Client: What is the target, and where does the binder sit?

Consultant: It is a Volucribacter protein containing a peptidase S24/S26A/S26B/S26C domain. The site spans strands and neighboring loops. Every structure here is modeled, so each binding effect is a prediction.

Client: These are the sequences.

Target: MDPIVAMDNEKQTFSYQPMPFYTDCSHNALGKNNLVKYKLDLNLYCIKRPKQTCFIQVTNPNMLAWGIEQGDILVVEQAERLNVGDLIVLEQEEQFLLYELLNDREQEWVFMSLDAKYHSIRTQNWQGLKVLGRVTNTIHQFKPRKNLFKASVQ

Starting 64-residue minibinder: SSDRYVVDVARVDNSVAIFFKYADGTYRVKIKQPYKPPIEIDVGKPTEPVKVKVAGKEVEFKPQ

A model of the two together, with the target as the first chain:
């Protein structure tokens, strides 16, 4: 077991505090300190069903048209229904592949891969596919700002 | 279920255009490009091929 996860014989405890949440930066010009909003817990914000949610790192650079960059972490939630426009993770040949559900008219589901390398899938029964879930969030971490602090901040 | 179906898809580099026909006979083109919001173009009920620019390249869609 991983030392972080196992926690010896003790109950595992996460120590963190929700961070301040501010609205619209354009209003900060008025200098209102009393506009400090409630605190944000990012896990609660992004994850509605923890036991039905997993994370997948994107290694494919070919998804930019969907705002997904190589290195992003996808939040994937198991789905009982699929809606047109959903981004879907399918497990195929021991790989996780991303598709957009384009169409479900007349019970024909059309999934278009986000990567041109893979063909679209047309099926009358999407439950026959190994659907891992729907993408609910993509988490993109920007690189450190400019090289001004390259050696010190890193 | 949706009231549309996919007629054709065209990909240009990292961009994609999807040609839809709706149940009322109208067509739309949806364009997704890197670092830009998606664009939807209502093209009505064309009788001739629809020409659309995707990432600077002209793409042609034929209505059914």
């Amino acid at each position: 077991m991983d030392p972080i996860v196992a926690m010896d014989n003790e109950k595992q405890t996460f120590s963190y505090q929700p961070m301040p949440f501010y609205t619209d930066c354009s209003h900060n010009a008025l200098g209102k300190n009393n506009l400090v909003k409630y605190k944000l817990d990012l896990n609660l914000y992004c994850i509605k069903r923890p036991k039905q949610t997993c994370f997948i790192q994107v290694t494919n650079p070919n998804m930019l048209a969907w705002g997904i960059e190589q290195g992003d972490i996808l939040v994937v939630e198991q789905a009982e229904r699929l809606n047109v426009g959903d981004l879907i993770v399918l497990e195929q040949e021991e790989q996780f592949l991303l598709y957009e559900l384009l169409n479900d008219r007349e019970q024909e589901w059309v999934f278009m891969s986000l990567d041109a390398k893979y063909h679209s899938i047309r099926t009358q029964n999407w439950q026959g596919l190994k659907v891992l879930g729907r993408v609910t969030n993509t988490i993109h971490q920007f690189k450190p700002r400019k090289n001004l602090f390259k050696a010190s901040v890193q | 279920s949706s009231d549309r179906y996919v007629v054709d898809v065209a990909r240009v580099d990292n961009s994609v255009a999807i040609f839809f026909k709706y149940a009322d006979g109208t067509y739309r083109v949806k364009i997704k490009q890197p670092y830009k919001p998606p664009i939807e173009i209502d093209v009505g009920k064309p009788t001739e091929p629809v020409k659309v620019k995707v990432a600077g390249k002209e793409v042609e869609f034929k209505p059914q």

The first candidate carries Val9→Phe and Arg11→Phe in the binder's first strand. Val9 touches target Met112; Arg11 touches Ala116 and hydrogen-bonds to Ser113's backbone. Is binding expected to rise or fall?

Consultant: It is predicted to rise, making this the working design. Phe9 reaches target Met112 and Ser120, while Phe11 meets Trp66, Met112, Leu114 and Ala116. Covering more nonpolar surface probably helps, though neither edit is isolated.

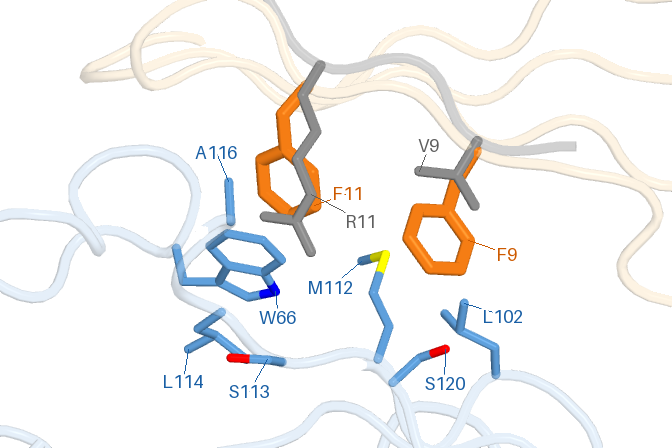
Val9→Phe and Arg11→Phe near target Trp66, Met112 and Ala116, with old side chains gray, new ones orange and target residues blue. In every panel, a dashed line is a polar contact in that particular model; only those that persist from model to model count as bonds in the text.

Client: Is Phe11→Leu with Lys32→Met predicted to be stickier? Phe11 covers that patch; third-strand Lys32 touches target Trp66 and forms a salt bridge with Glu100.

Consultant: No, it is predicted to be far less sticky. Leu11 misses target Leu114, and uncharged Met32 loses the bridge. Either could matter.

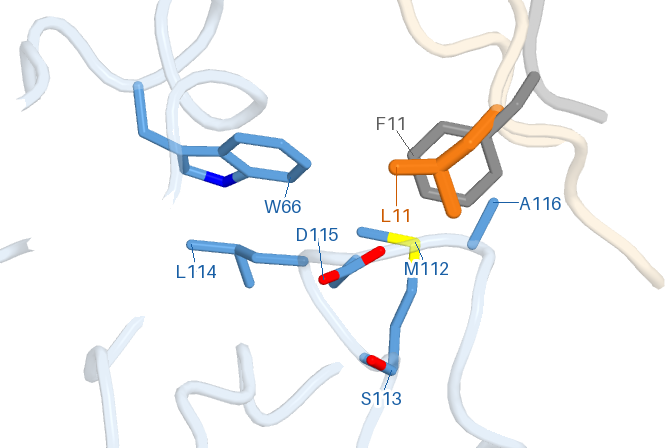
Phe11→Leu near target Trp66, Met112 and Leu114.

Client: Would Phe9→Ser with Ser15→Trp be expected to hold more firmly? Phe9 rests on target Met112 and Ser120; second-strand Ser15 grazes Ala65.

Consultant: About as firmly, by prediction, so the working design stays. Ser9 and Trp15 only brush target Met112 and Ala65, respectively. Phe11 picks up target Asp115, perhaps compensating.

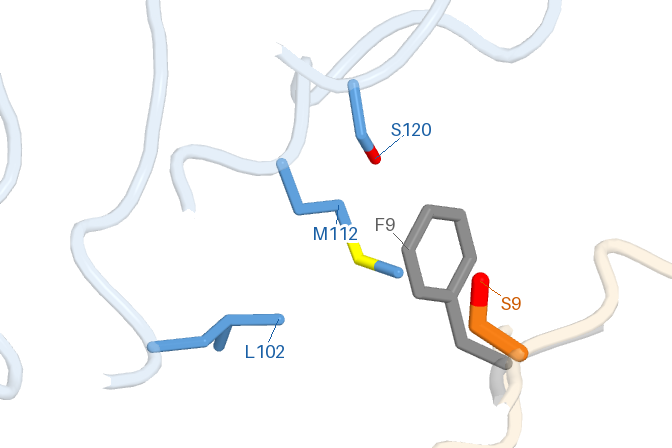
Phe9→Ser near target Met112 and Ser120.

Client: Is Phe11→Tyr with Tyr35→Leu bad news? Phe11 lies on the nonpolar patch, and loop residue Tyr35 hydrogen-bonds to target Glu69.

Consultant: Neither good nor bad in the models, and neither edit stays. Tyr11 bonds to target Ser113's backbone but leaves Trp66 and Leu114; Leu35 makes no lasting contact. Gains and losses may cancel.

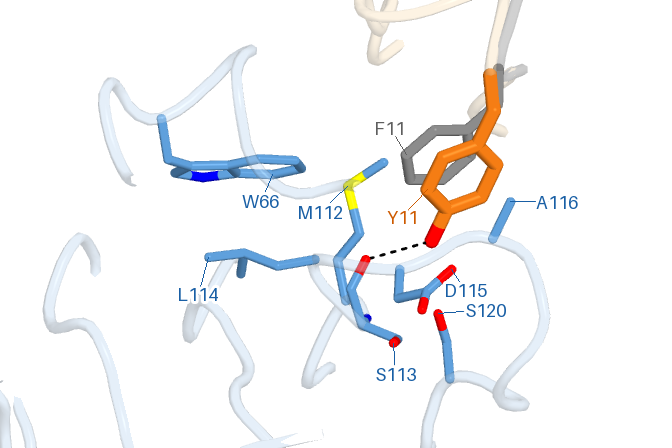
Phe11→Tyr near target Met112, Ser113 and Ala116.

Client: Would Phe11→Arg with Gln33→Glu be expected to raise or lower predicted binding? That replaces the same ring, plus a loop residue skimming target Ala65.

Consultant: Lower it, by prediction. Arg11 bonds to the backbone of target Ser113 and Leu114 but abandons Trp66 and Met112, plausibly a poor trade. Glu33 remains peripheral, and Tyr35 loses its bond to target Glu69.

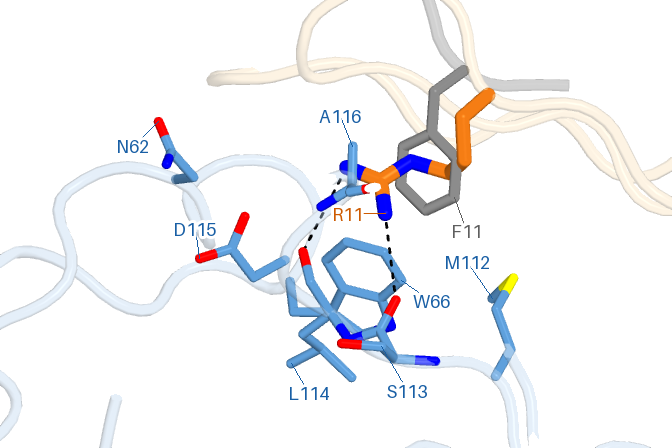
Phe11→Arg near target Trp66, Ser113 and Leu114.

Client: Are the loop edits Ser1→Ala and Pro34→Leu expected to add stickiness? Ser1's backbone bonds to target Asp104; Pro34 sits against Leu64 and Ala65.

Consultant: No, predicted binding is far weaker, with no reliable placement of the binder. Proline's rigidity may shape that loop, but the cause is unresolved.

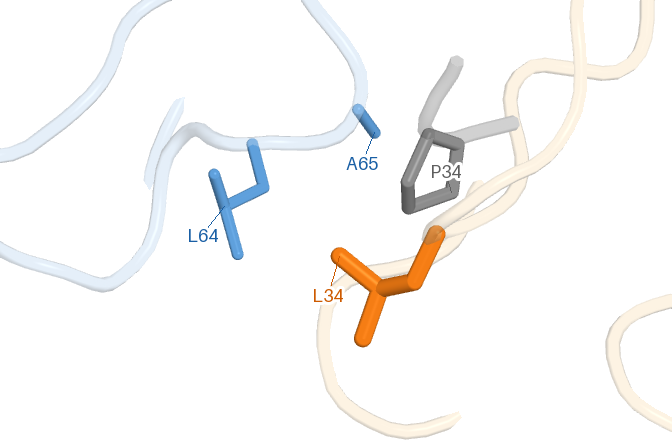
Pro34→Leu near target Leu64 and Ala65.

Client: Would Arg4→Lys with Phe9→Leu tighten the modeled hold? First-strand Arg4 bonds to target Leu102's backbone; Phe9 touches Met112 and Ser120.

Consultant: No, a looser hold is expected. Lys4 loses the bond, and Leu9 keeps only target Met112. Lysine may preserve arginine's charge without its hydrogen-bonding geometry, though Leu9 could also be responsible.

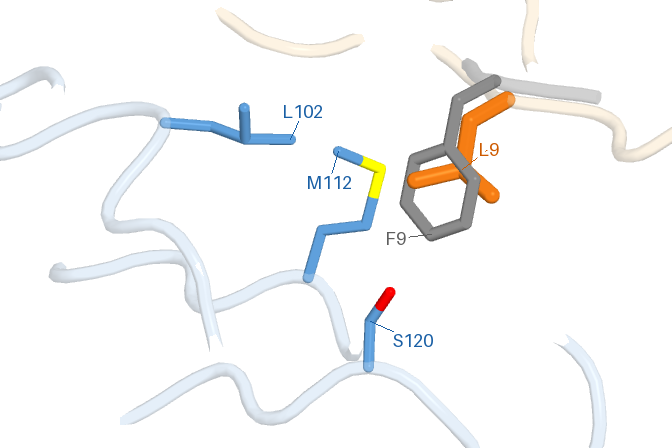
Phe9→Leu near target Met112 and Ser120.

Client: Is Val6→Pro bad news? This first-strand valine lies against target Leu102 and Asn103.

Consultant: The prediction is neutral, so valine stays. Pro6 adds target Val110 and a backbone bond to Arg122, perhaps offset as Arg4 loses its bond and Phe11 and Val16 leave target Met112.

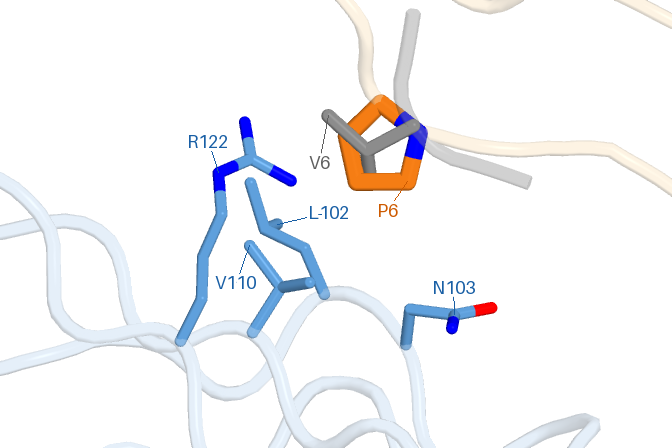
Val6→Pro near target Leu102, Val110 and Arg122.

Client: Which way would Arg4→Glu with Ile18→Gln move predicted binding? Arg4 bonds to target Leu102's backbone; second-strand Ile18 touches Leu102 and Met112.

Consultant: Sharply down, most likely, and the models give no trustworthy arrangement. Glutamate cannot donate that bond, and polar glutamine probably suits the greasy surface poorly.

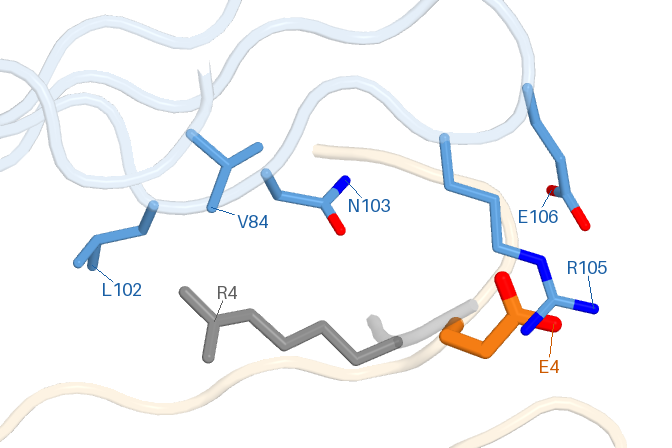
Arg4→Glu, overlaid on the earlier design's pose, near target Leu102 and Arg105.

Client: Is Arg4→Asn with Phe20→Glu expected to be stickier? Arg4 has its bond to target Leu102, which second-strand Phe20 just brushes.

Consultant: No, less sticky in the models. Asn4 only grazes target Arg105, perhaps being too short for the bond. Glu20 finds no stable partner, and Tyr35 lets go of target Glu69.

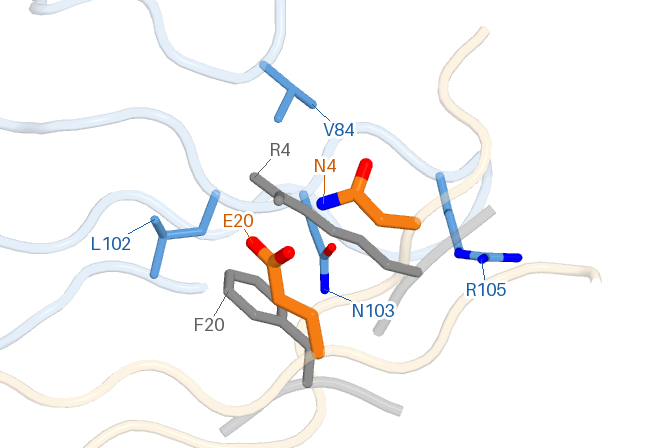
Arg4→Asn and Phe20→Glu near target Leu102 and Arg105.

Client: Would Phe11→Tyr alone be expected to hold more firmly? Phe11 contacts target Trp66, Met112, Leu114 and Ala116.

Consultant: Yes, by prediction, and it becomes the working design. Tyr11 keeps target Met112 and Ala116 while bonding to Ser120 and Ser113's backbone. Its hydroxyl seems to suit the patch's polar edge, which suggests Tyr35→Leu masked the benefit earlier.

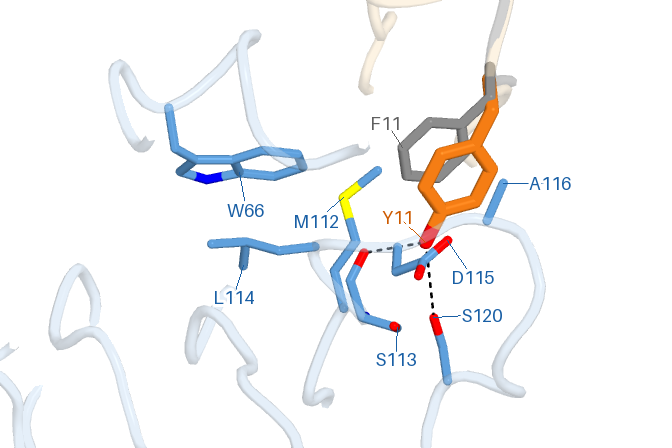
Phe11→Tyr near target Met112, Ser113 and Ser120.

Client: Is Tyr11→Trp with Lys32→Glu bad news? Tyr11 makes those bonds; Lys32 touches target Ala65 and Trp66 and pairs with Glu100.

Consultant: Yes, very bad for predicted binding. Trp11 meets target Trp66, Leu114, Asp115 and Ala116 but loses both bonds. Glu32 sits near target Glu100, where like charges probably repel.

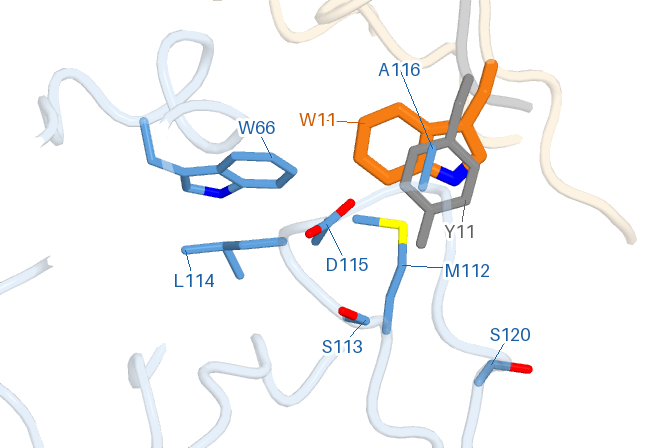
Tyr11→Trp near target Trp66, Leu114 and Asp115.

Client: Would Phe9→Glu with Pro34→Lys raise or lower predicted binding? Phe9 now touches target Leu102, Met112 and Ser120; Pro34 touches Leu64.

Consultant: A large drop is expected. Glu9 bonds to target Ser120, while Tyr11 loses that partner; Lys34 still touches target Leu64. Charges beside nonpolar residues, or a looser loop, could explain it.

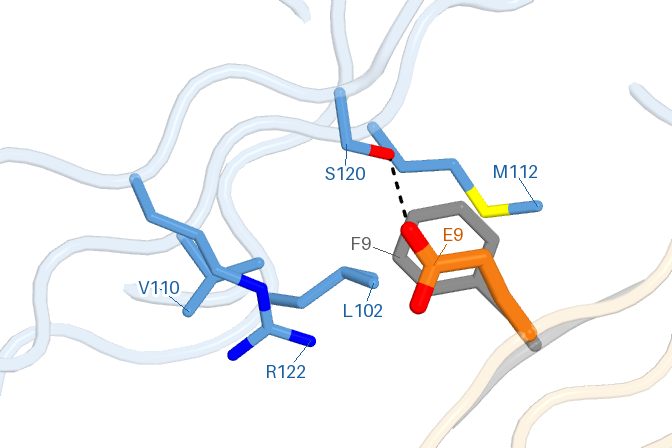
Phe9→Glu near target Leu102, Met112 and Ser120.

Client: Is Phe9→Leu with Tyr11→Phe predicted to be stickier? Both rings rest on target Met112, with Tyr11 bonding to Ser113 and Ser120.

Consultant: No, it is expected to be much less sticky. Leu9 retains only target Met112, and Phe11 keeps Met112 and Ala116 without the bonds. The missing hydroxyl probably contributes.

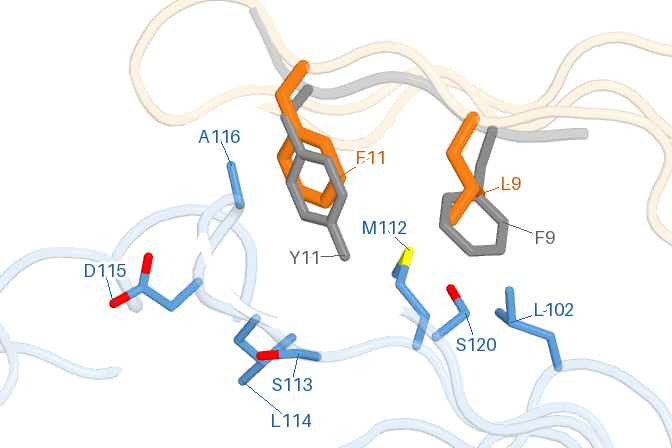
Phe9→Leu and Tyr11→Phe near target Met112, Ser113 and Ser120.

Client: Would Asp3→Thr with Phe9→Ile grip more firmly in the models? Loop residue Asp3 has no regular partner; Phe9 spans target Leu102, Met112 and Ser120.

Consultant: The expected grip is about the same, so neither is kept. Thr3 skims target Arg105, Ile9 touches only Met112, and Tyr11 loses target Met112 and Ser120. The contacts don't explain why this is tolerated.

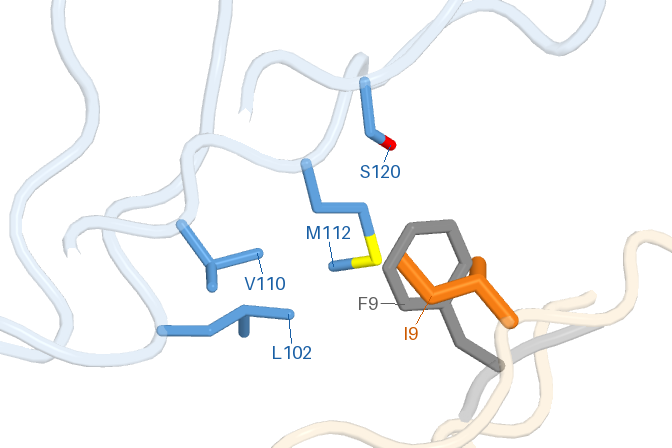
Phe9→Ile near target Leu102, Met112 and Ser120.

Client: Is Val16→Ala with Gln33→Arg bad news? Second-strand Val16 touches target Ala65, Trp66 and Met112; Gln33 grazes Ala65.

Consultant: No, it is predicted good news, and both are kept. Ala16 touches only target Trp66, and Arg33 brushes Leu64 and Ala65. Binder Asn14 gains a backbone-to-backbone bond with target Ala65. Perhaps alanine lets the loops approach, though arginine may contribute.

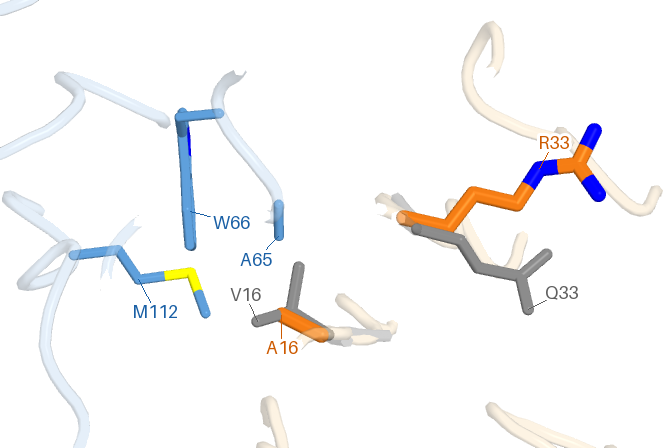
Val16→Ala and Gln33→Arg near target Ala65, Trp66 and Met112.

Client: Which design is best overall?

Consultant: That one, with Phe9, Tyr11, Ala16 and Arg33. It is confidently placed and predicted to bind far better than the start.

Final sequence: SSDRYVVDFAYVDNSAAIFFKYADGTYRVKIKRPYKPPIEIDVGKPTEPVKVKVAGKEVEFKPQ

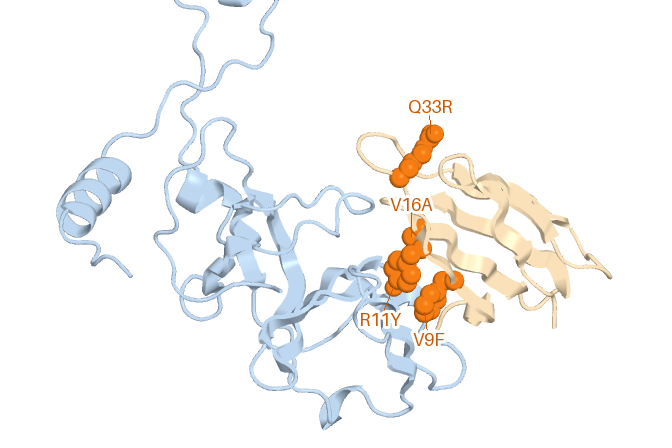
The final complex, with the target pale blue, the binder pale orange and side chains differing from the start as orange spheres.

Client: What does this target want from a binder?

Consultant: The predictions favor nonpolar cover for target Leu102 and Met112, supplied by binder Val6, Phe9 and Ile18, edged with hydrogen bonds. The clearest preference is tyrosine at binder position 11, reaching target Ser113's backbone. Position 9 is less strict: serine and isoleucine appear in neutral candidates, leucine and glutamate in ones predicted to be weaker.

On evidence from paired edits, the predictions also favor Arg4 against target Leu102's backbone, Lys32 opposite target Glu100, Pro34 beside target Leu64, Tyr35 bonding to target Glu69, and small Ala16 together with Arg33. They argue against negative charge at binder positions 4, 9 and 32, a polar residue at 18, and replacing Pro34.